# Nanobody substitutions against a LuxR-type helix-turn-helix domain

A tryptophan, the only one in the target sequence, lay in a helix beside the nanobody's binding loops. The target was an HTH luxR-type domain-containing protein from Actinomycetes. All structures and outcomes here were computed, with the effect of each substitution inferred from a predicted interface and never measured.

Target sequence: MVGKPVLDEEDLRLLRLLAAGLPLETVARQLGLSERTVRRRIRAVCDRLGVNAPIQAVVWAVRRGML

Starting nanobody: QVQLQESGGGLVQAGGSLRLSCAASGSISSLITSGWYRQAPGKQRELLASILSDGRTFYADSVKDRFTISRDNAKNTVYLQINSLKPEDTAVYYCNSYIRESGGELWEYWGQGTQVTVSS

In silico complex, binder last:
Amino acid sequence: MVGKPVLDEEDLRLLRLLAAGLPLETVARQLGLSERTVRRRIRAVCDRLGVNAPIQAVVWAVRRGML
Amino acid sequence: QVQLQESGGGLVQAGGSLRLSCAASGSISSLITSGWYRQAPGKQRELLASILSDGRTFYADSVKDRFTISRDNAKNTVYLQINSLKPEDTAVYYCNSYIRESGGELWEYWGQGTQVTVSS
């Protein structure tokens, strides 16, 4: 079976910052991105994982030992 | 590339046991999380058990007293011991694994499945 990528290192960095409880402004600053771009990336991760909210993406990753 | 291969399925009478194996081959540095699923005809695939790299395990309530997941890191193999089998356990059993690649990306792999058939 051919493997499928699920999260890259940028996604993991984003999820770690969210898991730390940082406000989006702080997350954006630490990543060198606008808040709009951060929200867009969060949505893309949620869509890829099949979840509806950022906390669900964090939980998805924690339960799989990825964070 | 990584491949997962399930084995150990077969026909067994109710009350019997089987040990399923999921051997990972290829360029394997570490298995982060492995899981066993099953799918009966006309039903959705369901998670049965998972095992993390730190040894923590999770089981579905339907199987927690009868199934045991384990891993052998030296062989890159994950096992599912399935005991006290019932006709409703009849399904194709699949393993999956999440593997961290050298660039830090996490990848998901699935095996092709092994059939378990439990006769009454």

Residues are numbered sequentially along each chain, without an antibody numbering scheme. The tryptophan was target Trp60, which the binder's Tyr98 touched along with target Val6, Arg64 and Met66. Further along CDR3, binder Leu106 and Glu108 formed backbone hydrogen bonds with the target's N-terminal strand, while Trp107 and Tyr109 lay against it. In CDR1, Ile32 met target Gly65, and Thr33 hydrogen-bonded to the backbone of target Arg64.

Each design was made from, and compared with, the best one so far, called the parent.

## 1. p.Leu106Ile

The p.Leu106Ile variant showed greatly improved predicted binding to the target. In CDR3, the leucine had formed backbone hydrogen bonds with target Val6 and Leu7 and rested against Leu12 and Met66. Isoleucine did the same, so the contacts did not explain the gain. Its β-branched side chain generally favors an extended backbone and may have steadied the strand pairing in this particular parent. This design became the parent.

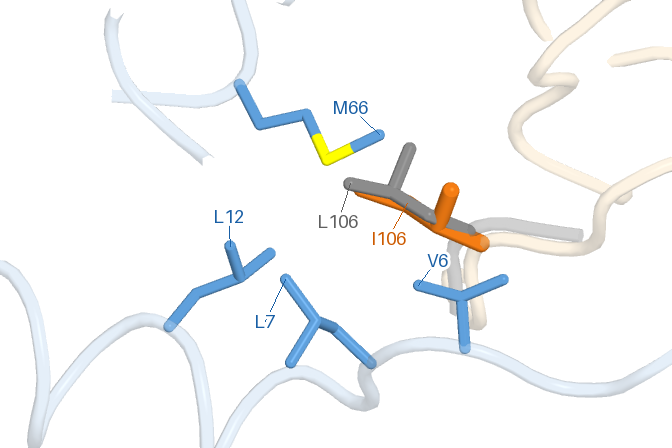
The p.Leu106Ile substitution beside target Val6, Leu7, Leu12 and Met66, with the old side chain gray, the new one orange and target residues blue. Throughout, dashed lines are the polar contacts of just the one model drawn; the discussion ignores those that don't recur across predictions.

## 2. p.Leu52Gln + p.Ile106Glu

For predicted binding, p.Leu52Gln + p.Ile106Glu was severely harmful. Leu52, in CDR2, had only grazed target Arg63 and Gly65, whereas Ile106 had sat against Leu12 and Met66. The variant could not be placed reliably, so its contacts were unknown. A carboxylate among nonpolar side chains was a plausible cause, although the two substitutions were not separated. The parent was retained.

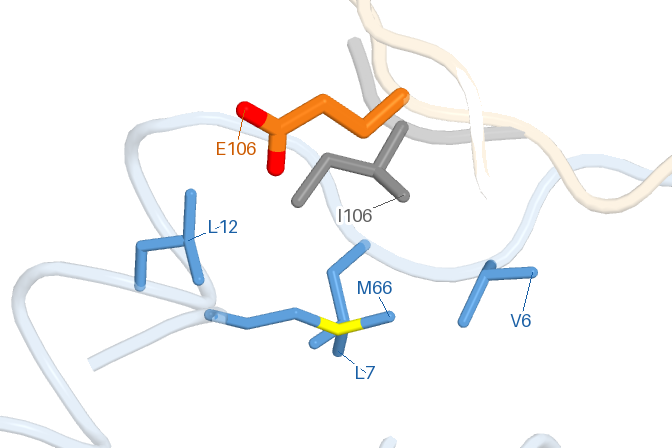
The p.Ile106Glu substitution laid onto the parent's pose, with target Val6, Leu7, Leu12 and Met66.

## 3. p.Tyr98Asn

In the binder, p.Tyr98Asn was expected to lower affinity sharply. The tyrosine, early in CDR3, had bridged Val6 on the target's strand and Trp60, Arg64 and Met66 near its C-terminus. With asparagine, no trustworthy complex emerged. A short polar amide probably could not replace the broad ring that covered these surfaces. Tyr98 stayed.

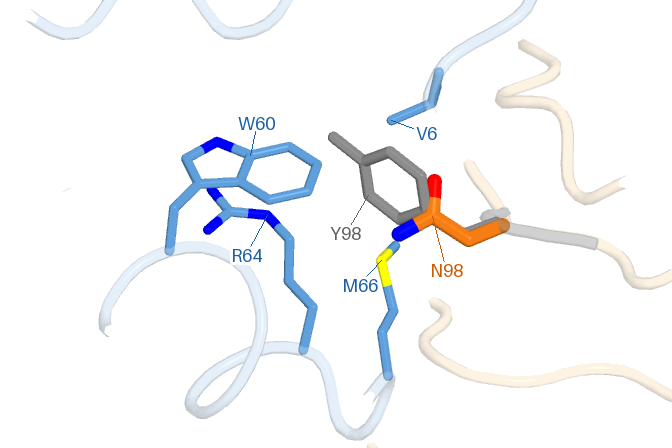
The p.Tyr98Asn substitution laid onto the parent's pose, with target Val6, Trp60, Arg64 and Met66.

## 4. p.Ile106Val

With p.Ile106Val, modelled affinity fell far below the parent's. Valine kept the backbone hydrogen bonds to target Val6 and Leu7 and touched Val6 and Met66, but it no longer reached Leu12. The binder's framework Gln112 also lost contact with target Met1. Valine is β-branched like isoleucine but one carbon smaller, which suggested that branching was not enough without the reach to meet Leu12. The substitution was dropped.

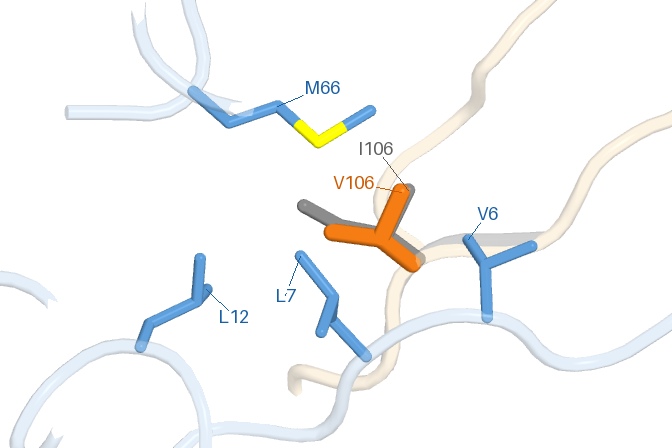
The p.Ile106Val substitution with target Val6, Leu7, Leu12 and Met66.

## 5. p.Leu52Lys

According to the prediction, p.Leu52Lys probably impaired recognition of the target. Where leucine had brushed target Arg63 and Gly65, lysine lay against Arg63 and hydrogen-bonded to its backbone. The added contact thus did not make a better design. Bringing a long, positively charged side chain up to target Arg63 and Arg64 may have cost more than the bond returned. The parent was unchanged.

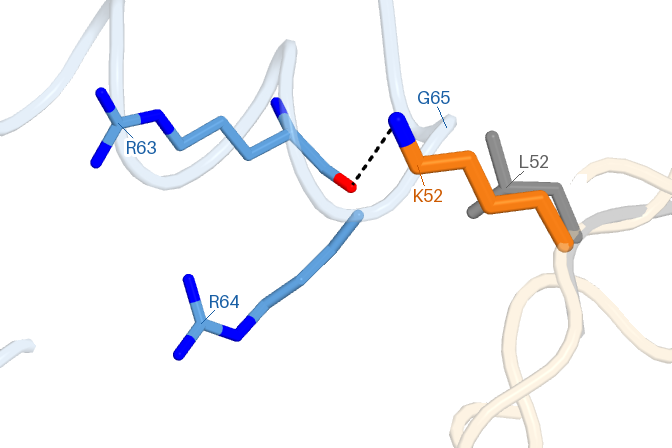
The p.Leu52Lys substitution with target Arg63, Arg64 and Gly65.

## 6. p.Glu105Asp + p.Glu108Pro

The p.Glu105Asp + p.Glu108Pro variant showed greatly reduced predicted binding. In the parent's CDR3, Glu105 had touched target Asp8, and Glu108 had paired with the backbone of target Lys4. The variant's position on the target was too uncertain to interpret. Proline lacks an amide hydrogen and restricts the backbone, so it could have broken the pairing, but a contribution from the shorter aspartate could not be excluded. Neither substitution was kept.

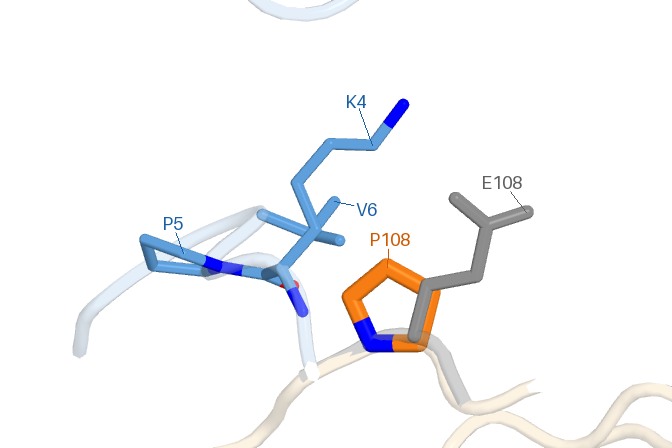
The p.Glu108Pro substitution laid onto the parent's pose, with target Lys4, Pro5 and Val6.

## 7. p.Thr33Ile + p.Ile106Arg

In the model, p.Thr33Ile + p.Ile106Arg was strongly detrimental to binding. Thr33 in CDR1 had hydrogen-bonded to the backbone of target Arg64, and Ile106 had occupied the patch at Leu12 and Met66. No dependable pose was obtained. Isoleucine removed the hydroxyl at 33, while arginine brought charge to a nonpolar site near target Arg16, and either could have been responsible. Both were discarded.

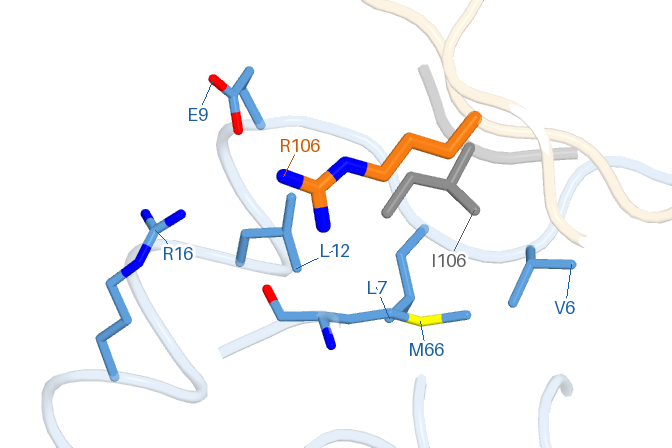
The p.Ile106Arg substitution laid onto the parent's pose, with target Val6, Leu7, Glu9, Leu12, Arg16 and Met66.

## 8. p.Glu108Ala

The p.Glu108Ala substitution was expected to weaken affinity greatly. Alanine preserved this CDR3 position's backbone hydrogen bonding with target Lys4, yet the binder adopted a different pose. That bond therefore did not account for the loss. The glutamate might have helped orient the loop or offered a favorable charge near Lys4, though no salt bridge had been seen. Glu108 was retained.

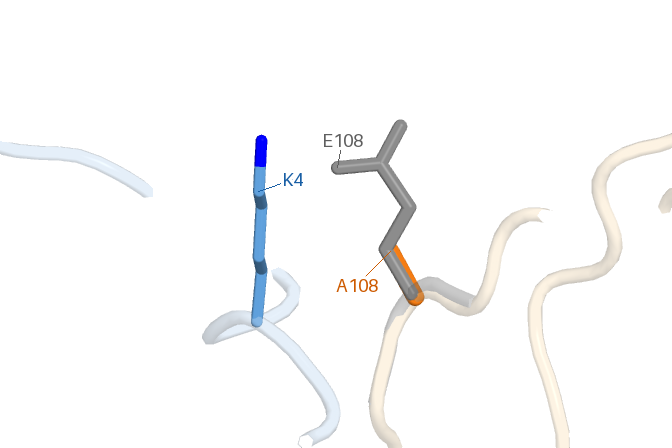
The p.Glu108Ala substitution near target Lys4, with the old binder laid onto the new pose.

## 9. p.Phe58Trp + p.Glu105Thr

With p.Phe58Trp + p.Glu105Thr, computed affinity rose relative to the parent. Neither aromatic residue at CDR2 position 58 made consistent contact with the target, and Thr105 touched target Asp8 just as glutamate had. Threonine removed a negative charge beside that aspartate and is well suited to strands, either of which could have helped. This design alone could not assign the credit. Both substitutions entered the parent.

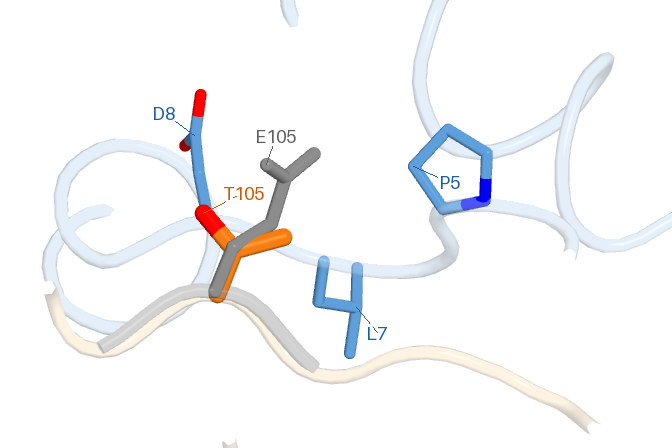
The p.Glu105Thr substitution with target Pro5, Leu7 and Asp8.

## 10. p.Leu52Ser

In the prediction, p.Leu52Ser probably enhanced recognition of the target. Serine itself only skimmed target Gly65, giving up leucine's slight contact with Arg63, but its surroundings changed. Binder Ser50 gained a hydrogen bond to the backbone of target Arg63. In the framework, Tyr37 hydrogen-bonded to target Arg64 and Leu47 settled against the same residue. Meanwhile, binder Thr105 left target Asp8 and Ile106 left Met66.

The smaller side chain may have let this face of the nanobody sit closer to the end of the target helix, which the longer leucine and lysine would have hindered. Ser52 was carried forward.

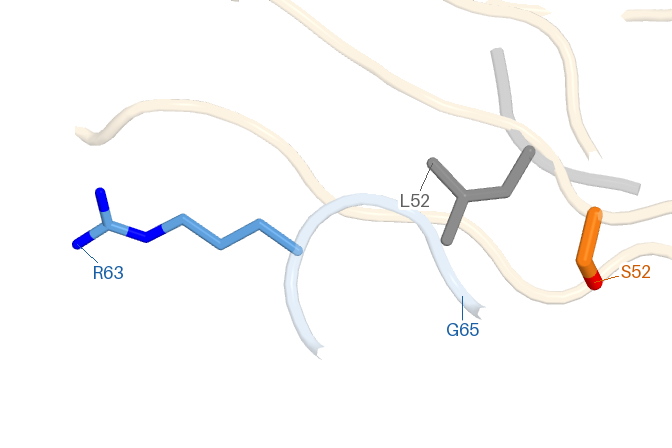
The p.Leu52Ser substitution with target Arg63 and Gly65.

## 11. p.Trp58Gln + p.Ile106Met

The p.Trp58Gln + p.Ile106Met variant showed reduced predicted binding. In the new parent, Trp58 had come to rest on target Arg63, a contact glutamine did not maintain. Met106 kept the backbone pairing and the contact with target Leu12, but traded packing against Val6 and Leu7 for Met66.

The contacts of binder Tyr37, Leu47 and Ser50 with the target arginines disappeared. A new hydrogen bond from Tyr98 to target Arg64 did not compensate, nor did contacts of Ile32 with target Gly65 and Thr105 with Asp8. Losing a ring beside Arg63 may have loosened that face, although the flexible methionine could also have contributed. The parent stood.

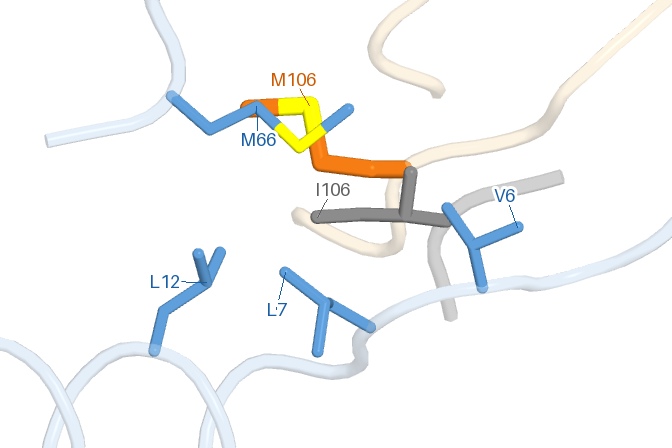
The p.Ile106Met substitution with target Val6, Leu7, Leu12 and Met66.

## 12. p.Trp58Phe

For predicted binding, p.Trp58Phe was essentially inconsequential. Phenylalanine lay against target Arg63 as tryptophan had. Binder Ile106 regained target Met66, while Thr33 lost its hydrogen bond to Arg64 and Leu47 lost its contact there. Either ring appeared to serve. This hinted that Thr105 had supplied the gain in design 9, though the arrival of Ser52 made the comparison indirect. The parent kept Trp58.

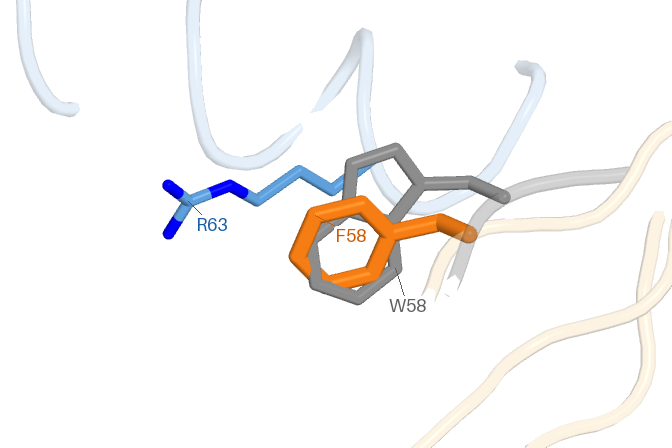
The p.Trp58Phe substitution with target Arg63.

## 13. p.Ile106Leu

The reversion p.Ile106Leu was expected to leave affinity about intact. Leucine preserved the backbone pairing and the contact with target Leu12, and leaned on Met66 instead of Val6 and Leu7. Binder Thr105 picked up target Asp8, and Tyr109 picked up Val2. Isoleucine's large advantage in design 1 thus depended on its background. The intervening substitutions may have stabilized the interface enough for either isomer to fit. Ile106 remained in the parent.

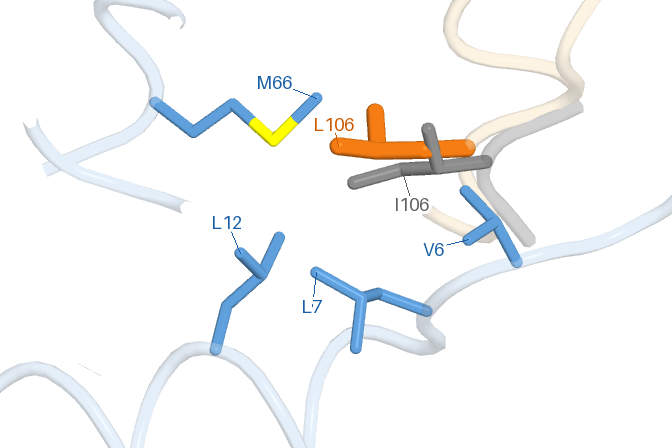
The p.Ile106Leu substitution with target Val6, Leu7, Leu12 and Met66.

## 14. p.Ser52Gly + p.Arg56Phe

With p.Ser52Gly + p.Arg56Phe, predicted affinity dropped steeply. In CDR2, Ser52 had lightly touched target Gly65 and Arg56 had hydrogen-bonded to its backbone. Neither replacement held a stable contact. Binder Tyr37, Leu47 and Ser50 again released the target arginines, while Ile32, Thr105 and Ile106 regained target Gly65, Asp8 and Met66, respectively. Phenylalanine has no side-chain hydrogen-bond donor and glycine may have made the loop too flexible, but their shares were unresolved. Neither was adopted.

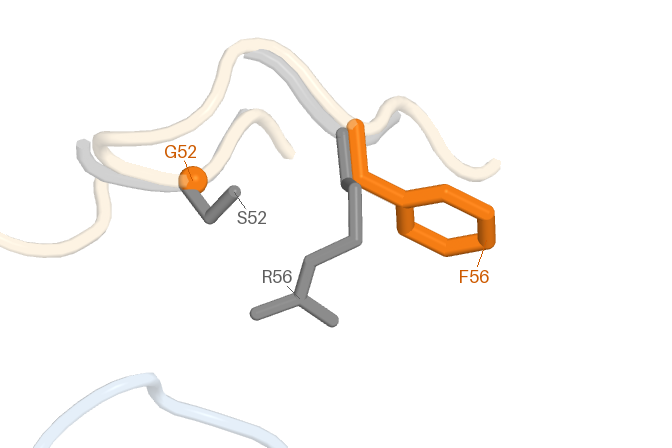
The p.Ser52Gly + p.Arg56Phe substitutions, with the old binder laid onto the new pose and no target residue close enough to be drawn.

## 15. p.Tyr109Pro

Per the model, p.Tyr109Pro probably impaired recognition severely. The tyrosine, late in CDR3, had covered target Gly3, and proline found no lasting partner. Binder Thr33, Tyr37 and Leu47 lost contacts with target Arg64, while Ile32 gained one with Gly65. Binder Arg100 hydrogen-bonded to the backbone of target Met66 but also approached the like-charged Arg16. Removing the aromatic ring and constraining the backbone next to Glu108 may together have shifted the whole interface. Tyr109 stayed.

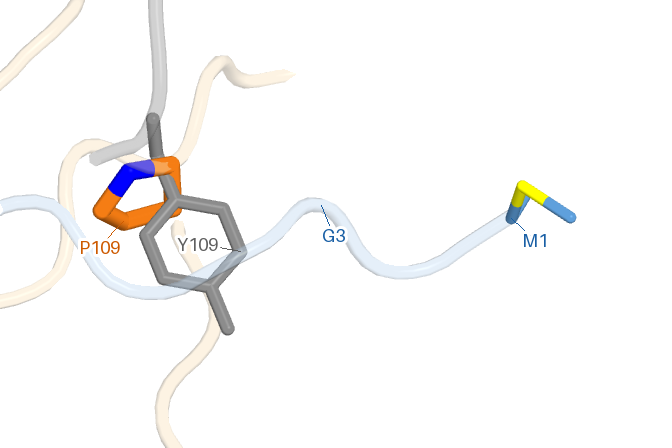
The p.Tyr109Pro substitution with target Met1 and Gly3.

## 16. p.Arg56Ile

The p.Arg56Ile variant showed reduced binding in the prediction. Isoleucine could not reproduce the arginine's hydrogen bond to the backbone of target Gly65 and made no persistent contact. Binder Leu47 lost target Arg64, and Ile106 exchanged target Leu7 for Met66. With Ser52 unchanged, this design isolated position 56 and suggested that a long hydrogen-bond donor was useful there, consistent with design 14. The parent was retained.

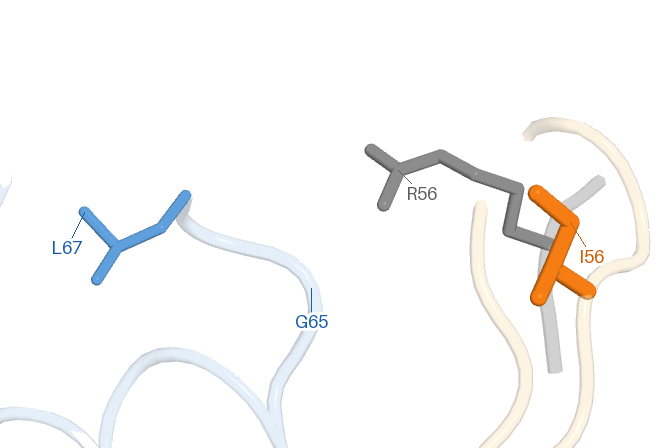
The p.Arg56Ile substitution with target Gly65 and Leu67.

## The best design and the target's preferences

The best design was design 10, carrying p.Leu52Ser + p.Phe58Trp + p.Glu105Thr + p.Leu106Ile. Its interface was modelled with confidence, and its predicted binding was far better than that of the starting nanobody.

Final sequence: QVQLQESGGGLVQAGGSLRLSCAASGSISSLITSGWYRQAPGKQRELLASISSDGRTWYADSVKDRFTISRDNAKNTVYLQINSLKPEDTAVYYCNSYIRESGGTIWEYWGQGTQVTVSS

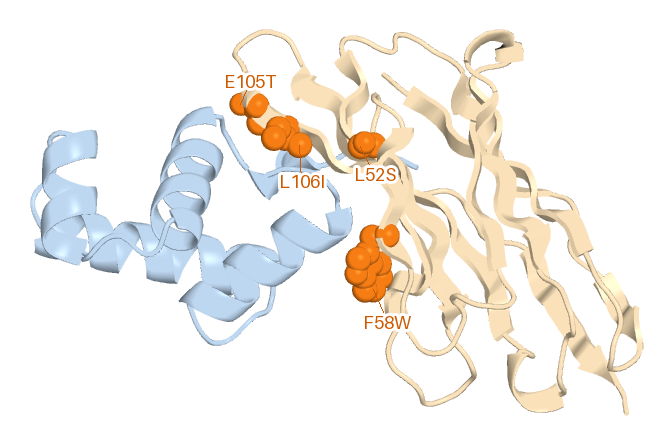
The whole final complex, with the target pale blue, the binder pale orange and side chains that differ from the start as orange spheres.

Along the target's N-terminal strand, the predictions favored a CDR3 that paired backbone to backbone through positions 106 and 108. Position 106 called for a nonpolar side chain long enough to reach target Leu12, either isoleucine or, in the later background, leucine. Glu108 was preferred to alanine, and Tyr109 to proline. Neutral Thr105 was part of an improving pair and finally rested on target Pro5. Binder Trp107 against target Gly3, Lys4 and Pro5, and Arg100 in a salt bridge with target Glu9, also lined the final interface but were never varied.

Near the target's C-terminus, the predictions favored the large ring of Tyr98 against target Val6, Trp60, Arg64 and Met66. They also favored a small serine at 52, which accompanied the engagement of target Arg63 and Arg64 by binder Tyr37, Leu47 and Ser50. Either tryptophan or phenylalanine served at 58 beside target Arg63, and arginine at 56 supplied a hydrogen bond to target Gly65.

The predictions argued against a short polar residue at 98, valine at 106, lysine at 52, nonpolar replacements at 56 and proline at 109. Charge at 106 and proline at 108 also looked unfavorable, although each was tried only alongside another substitution.